Side-chain changes in a minibinder modelled against a truncated hemoglobin

The surface that the binder covers is a largely hydrophobic stretch of helices and loops, bordered by charged residues, on the group 1 truncated hemoglobin of Croceicoccus mobilis. The 67-residue binder makes most of its contacts through its third helix, with further contributions from the first two. The structures described here, and the effect of every mutation, come from computation rather than measurement.

Target sequence: MAQSMFEKYGGFAEVRKVVSAFYDEVLDDNLLQRHFVGVNMRQLIDHQTKMISSLLGGPAHLSKEELARAHRRREITEEDYDRLCDILDETLDDAGFEDADRDAVVREVENLRSFIVE

Starting binder sequence: SEEEEEEAIEEVFEIFKEAMETGDEGEGFEKLKEVIRNNPGMSRPQYLIVFFLALLFFFLFYLRFNN

In silico complex, binder last:
Amino acid sequence: MAQSMFEKYGGFAEVRKVVSAFYDEVLDDNLLQRHFVGVNMRQLIDHQTKMISSLLGGPAHLSKEELARAHRRREITEEDYDRLCDILDETLDDAGFEDADRDAVVREVENLRSFIVE
Amino acid sequence: SEEEEEEAIEEVFEIFKEAMETGDEGEGFEKLKEVIRNNPGMSRPQYLIVFFLALLFFFLFYLRFNN
Repeated sequence: MAQSMFEKYGGFAEVRKVVSAFYDEVLDDNLLQRHFVGVNMRQLIDHQTKMISSLLGGPAHLSKEELARAHRRREITEEDYDRLCDILDETLDDAGFEDADRDAVVREVENLRSFIVE
Repeated sequence: SEEEEEEAIEEVFEIFKEAMETGDEGEGFEKLKEVIRNNPGMSRPQYLIVFFLALLFFFLFYLRFNN
């Protein structure tokens, strides 16, 4: 009877739905969309859905090559980060996070800012 | 326990920071899986937090390393 939290919350379909909704908002953002010019968004969303699902206990398996992609470094600006935080907060609200849980995520996201933004 | 959950989240955060510095998504992913595997009793709020932190991580990793 023990159902993983991954399966309890809708499995792959729910993860994909949330990931897709997040990227829809990113692509609607005039600033953040510039990072995704020429990107196959279906493949990106599918890839990240698999990674998150696997991470959270789903059955997806990724090869070492799929996991080991590192590419050119790109600057992430304060404004990029501000837009990301707004989109993430909206996504958390839509996913039903209570205020305390949202505050915890926002705090962790703000702690990352200084290591991410150039 | 609460103490174990708090420690797990801190470890997840440190894994994210290291992966963003090195560009090694695969190593970061495997470390994250191990932390989650060692904390099988996550509450609903903890699961949702980890889920959205993972989404943020992969998004930021992509922004930094895949343009």

Each step mutates the incumbent, the best binder so far, which is at first the starting design.

With p.Phe65Tyr in place, the binder is predicted to match the incumbent, which is retained. Near the end of the third helix, phenylalanine lies against the target's Arg73 and forms backbone hydrogen bonds with its His71 and Arg72. Tyrosine keeps the Arg73 contact and adds Ala70. The hydrogen bonds go, but the binder's Asn67 forms one with the target's Arg74, so gains and losses may cancel.

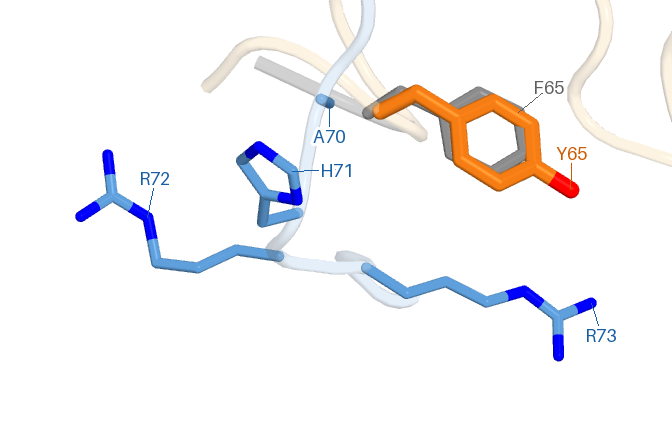
The p.Phe65Tyr site with target residues Ala70, His71, Arg72 and Arg73, showing the old side chain in gray, the new in orange and the target in blue. In every panel, a dashed line is a polar contact in that particular model; the description keeps to bonds found in a majority of the models.

When p.Ala54Trp is modelled, the complex is destabilized, and the mutation is dropped. This third-helix alanine only grazes the target's Ile52 and Leu55, and the tryptophan variant cannot be placed reliably. Slight contact need not mean spare room: the indole ring is probably too large for the gap.

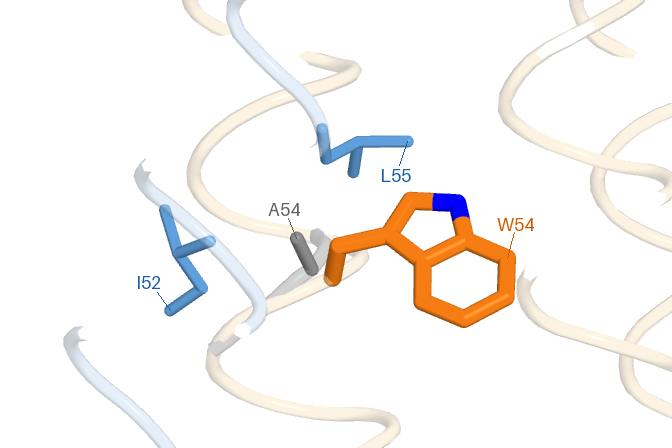
The p.Ala54Trp site with target residues Ile52 and Leu55.

The mutation p.Pro45Arg is predicted to make the binder engage the target better, and it enters the incumbent. Proline, early in the third helix, scarcely reaches the target's Asp101. Arginine forms a salt bridge with that residue and rests against the target's Ala100 and Ala104. A long, positive side chain appears to suit this acidic edge, despite some contacts lost elsewhere.

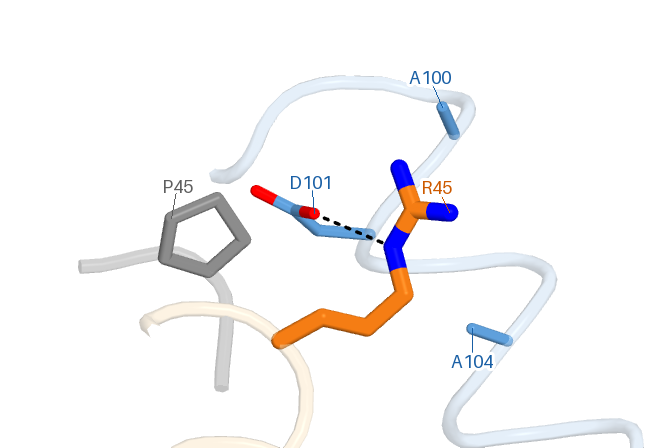
The p.Pro45Arg site with target residues Ala100, Asp101 and Ala104.

Predicted binding after p.Phe59Trp and p.Leu60Glu is far worse than that of the incumbent, and both are discarded. In the third helix, the binder's Phe59 sits among the target's Phe22, Tyr23, Val26, Phe36 and Leu84, while its Leu60 meets the target's Ile76, Leu84 and Ile116. No dependable arrangement emerges for the variant. A larger ring may crowd the first site, and a carboxylate would be costly to bury in the second, but the effects cannot be separated.

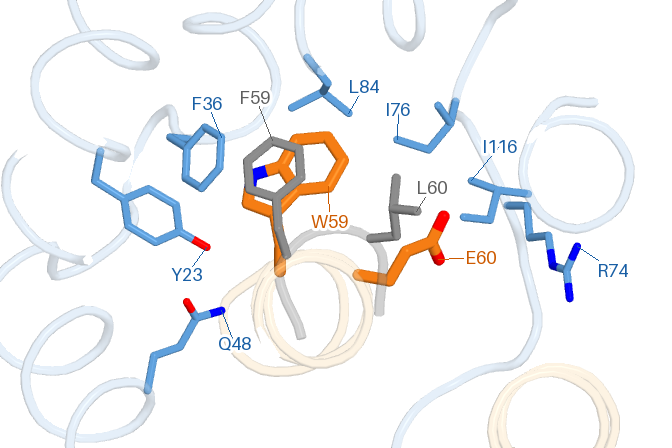
The p.Phe59Trp and p.Leu60Glu sites with target residues Tyr23, Phe36, Gln48, Arg74, Ile76, Leu84 and Ile116.

Consider p.Tyr62Phe, which tends to leave predicted binding alone and so is not adopted. Either ring at this third-helix position contacts the target's Phe36, Val39 and Leu44. The hydroxyl therefore seems dispensable, and the contacts gained by neighbouring binder residues bring no clear benefit.

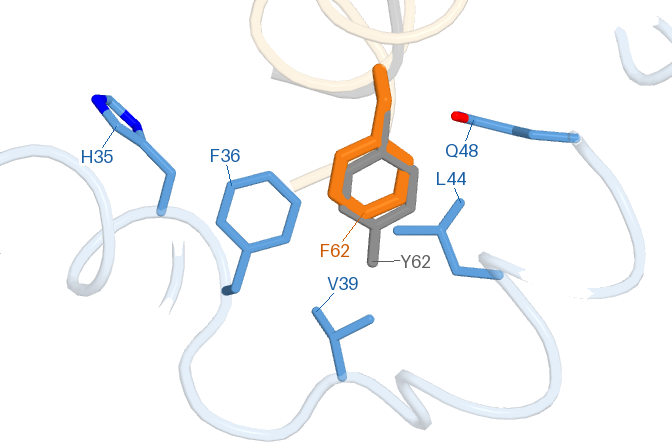
The p.Tyr62Phe site with target residues His35, Phe36, Val39, Leu44 and Gln48.

After p.Gly26Ile and p.Arg44Gln, the binder is expected to hold the target more loosely than the incumbent does, and neither is kept. Isoleucine in the second helix makes fuller contact with the target's Leu67 than glycine did. At the start of the third helix, arginine touches the target's Met5, hydrogen-bonds to its Tyr9 and pairs with its Asp101, whereas glutamine only leans against Tyr9. The lost polar interactions are a plausible cause, although the isoleucine may share responsibility.

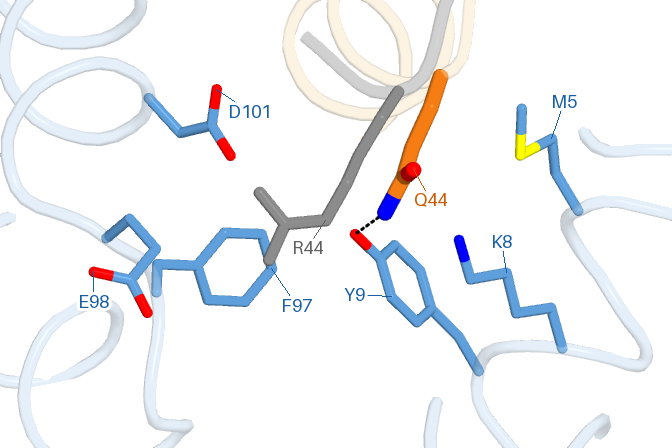
The p.Arg44Gln site with target residues Met5, Lys8, Tyr9, Phe97, Glu98 and Asp101.

Carrying p.Glu25Asp and p.Leu63Phe, the binder underperforms the incumbent in the prediction, and the pair is set aside. In the second helix, the shorter acid trades contact with the target's Met51 for a hydrogen bond to its His71. In the third, leucine rests against the target's His35 and Phe36, but phenylalanine finds no stable partner. The ring may fit poorly there, though either mutation could be behind the decline.

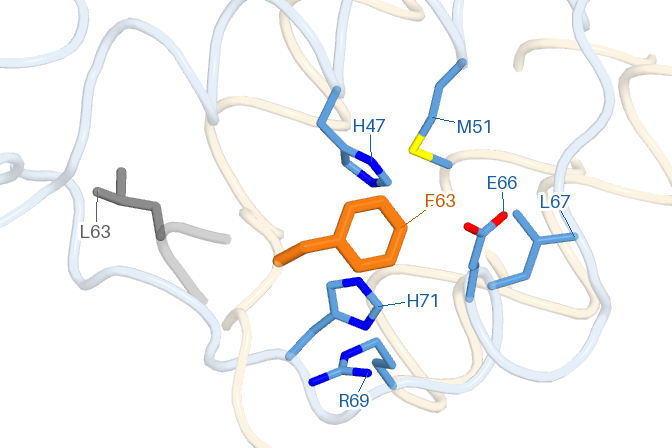
The p.Leu63Phe site, with the old binder laid onto the new pose, and target residues His47, Met51, Glu66, Leu67, Arg69 and His71.

Modelling p.Leu55Ala strongly destabilizes the complex, so the leucine stays. From the middle of the third helix, it reaches the target's Val19, Phe22 and Ile52. With alanine, the binder's position becomes uncertain. A methyl group presumably leaves a cavity in the hydrophobic centre of the interface.

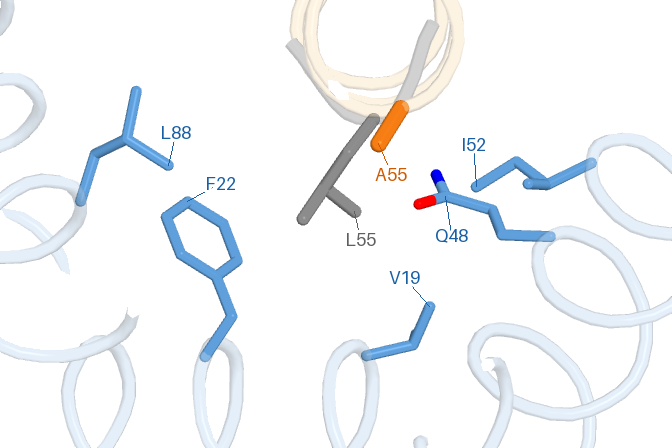
The p.Leu55Ala site with target residues Val19, Phe22, Gln48, Ile52 and Leu88.

The mutation p.Leu32Arg makes the binder a far poorer predicted partner for the target and is rejected. This second-helix leucine lies against the target's Leu55, and the arginine variant yields no trustworthy complex. A charge is probably hard to accommodate in this nonpolar contact, and it could also disturb the binder's own fold.

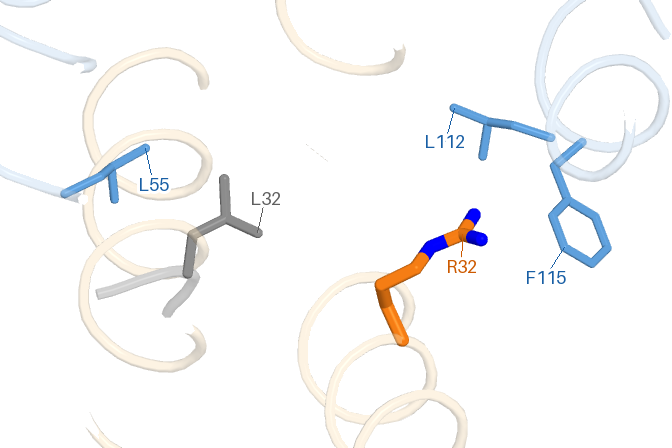
The p.Leu32Arg site, with the variant laid onto the earlier design's pose, and target residues Leu55, Leu112 and Phe115.

Computed binding after p.Leu32Met and p.Leu63Ile is better than that of the incumbent, and both are carried forward. Methionine preserves the contact with the target's Leu55 and, unlike arginine, keeps it nonpolar. Isoleucine retains the target's His35 and Phe36 and also reaches its Ile76, suggesting that a compact aliphatic side chain suits this site. Neither mutation can be credited alone.

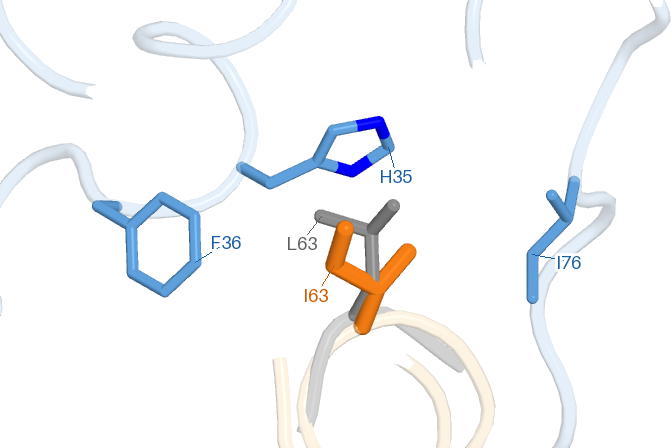
The p.Leu63Ile site with target residues His35, Phe36 and Ile76.

Next comes p.Leu56Val, which tends to improve predicted binding and joins the incumbent. Both side chains at this third-helix position contact the target's Leu84 and Val109. Nearby, the binder's Leu53 gains contact with the target's Glu108, and its Phe59 with the target's Leu32. The smaller valine may let the helix settle more closely while still covering the same hydrophobic partners.

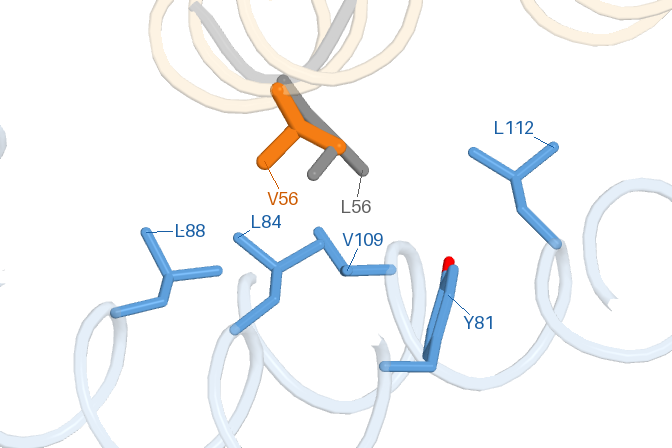
The p.Leu56Val site with target residues Tyr81, Leu84, Leu88, Val109 and Leu112.

After p.Phe58Tyr, the modelled binder grips the target more loosely than the incumbent does, so phenylalanine remains. The original third-helix residue contacts the target's Gln48, Met51 and Ile52, and its backbone hydrogen-bonds to Gln48. Tyrosine loses both that bond and the Ile52 contact. The hydroxyl seems to displace the ring here, whereas position 62 accepts either aromatic residue.

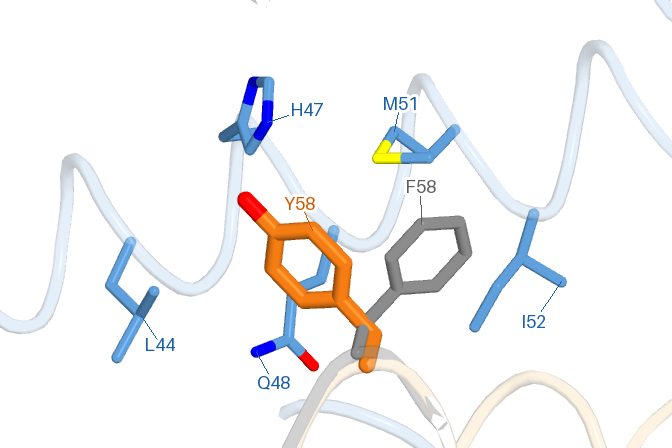
The p.Phe58Tyr site with target residues Leu44, His47, Gln48, Met51 and Ile52.

With p.Arg64Asp in place, the binder is predicted to fall short of the incumbent, which stands. Late in the third helix, arginine lies close to the like charge of the target's Arg73. However, it also forms a salt bridge with the target's Glu118, hydrogen-bonds to the backbone at its Arg74 and Ile116, and touches its Ile76. Aspartate exchanges all this for a salt bridge with the target's Arg72. The network is apparently worth more than relief of the repulsion.

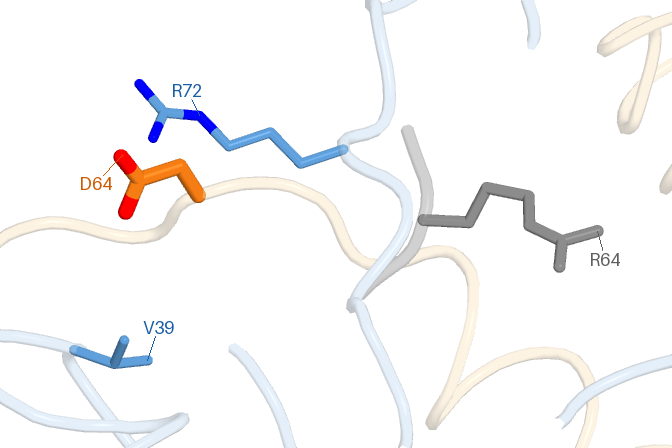
The p.Arg64Asp site, with the old binder laid onto the new pose, and target residues Val39 and Arg72.

When p.Lys17Met and p.Leu48Ala are modelled together, the complex is less stable, and both are abandoned. Methionine in the first helix extends the lysine's contact with the target's Phe115 to its Leu112 and Ile116. Alanine in the third helix still meets the target's Phe97 but no longer its Asp101. The loss of leucine's bulk may outweigh the added contacts, although neither mutation is tested alone.

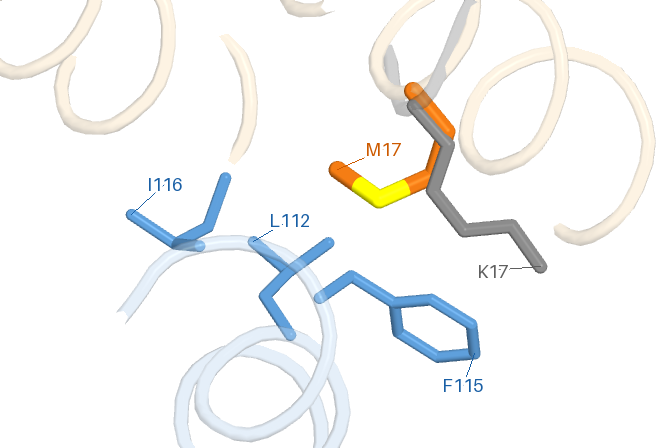
The p.Lys17Met site with target residues Leu112, Phe115 and Ile116.

Together, p.Glu25Gly and p.Phe65Met are predicted to make the binder associate less well with the target, and they are not retained. Position 25 has only marginal contacts before and after. At position 65, phenylalanine lies against the target's Ala70 and Arg73, while methionine merely brushes its His71, Arg72 and Arg73. A flat ring may suit this loop, consistent with the tolerance of tyrosine, but glycine could also loosen the binder's second helix.

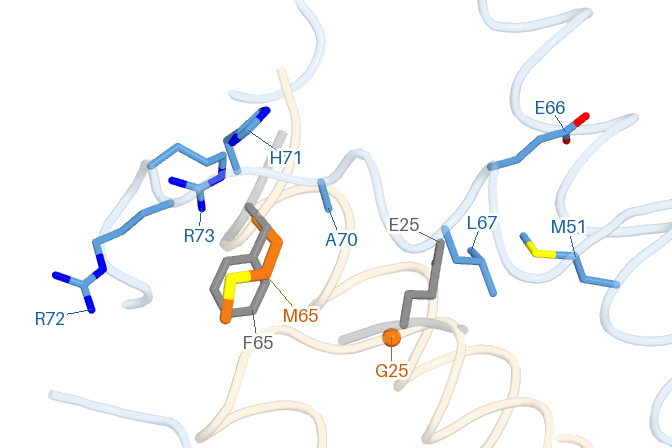
The p.Phe65Met and p.Glu25Gly sites with target residues Met51, Glu66, Leu67, Ala70, His71, Arg72 and Arg73.

Binding after p.Phe13Gln is expected to surpass that of the incumbent, and the mutation is adopted. Phenylalanine in the first helix lies across the target's Glu108, Asn111 and Leu112. Glutamine keeps the Leu112 contact and hydrogen-bonds to both the side chain and the backbone of Glu108. An amide probably complements this partly polar patch better than a ring does.

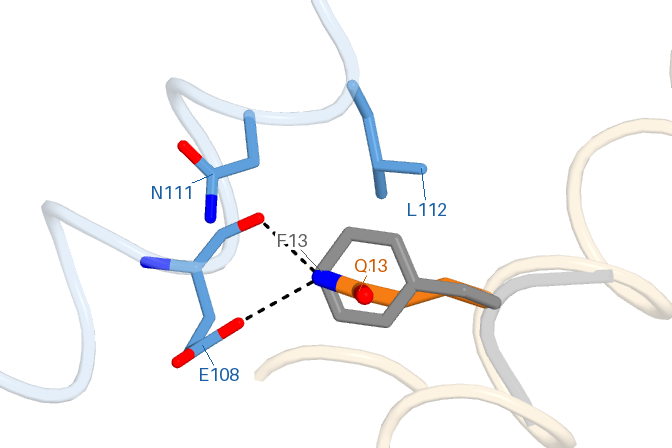
The p.Phe13Gln site with target residues Glu108, Asn111 and Leu112.

The best design overall carries p.Phe13Gln, p.Leu32Met, p.Pro45Arg, p.Leu56Val and p.Leu63Ile. It is predicted to bind far better than the starting design, and its interface is modelled with confidence.

Final binder sequence: SEEEEEEAIEEVQEIFKEAMETGDEGEGFEKMKEVIRNNPGMSRRQYLIVFFLALVFFFLFYIRFNN

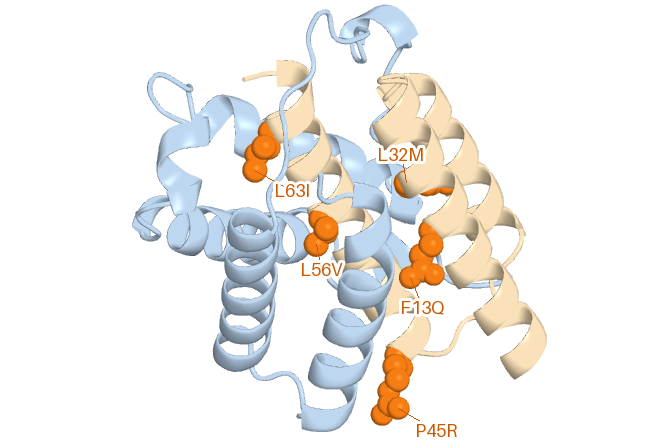
The whole final complex, with the target in pale blue, the binder in pale orange and the side chains that differ from the start as orange spheres.

Against this target, the predictions favor a closely fitted hydrophobic third helix. The binder's Phe51, Phe52, Leu55, Phe58, Phe59 and Leu60 form its core, although the first two are never varied and the last two only together. Position 55 needs more bulk than alanine offers, 54 appears to need a small residue, 56 prefers valine to leucine, and 58 prefers phenylalanine to tyrosine. Either of these rings serves at 62 and 65. Methionine at 32 and isoleucine at 63 are favored as a pair.

At the margins, the predictions favor polar side chains matched to their partners: Gln13 for the target's Glu108, Arg45 and probably Arg44 for its Asp101, and Arg64 for its Glu118 and nearby backbone. They argue against tryptophan at 54, arginine at 32 and aspartate at 64, and, less certainly, against enlarging 59 or 63, charging 60 or shrinking 48.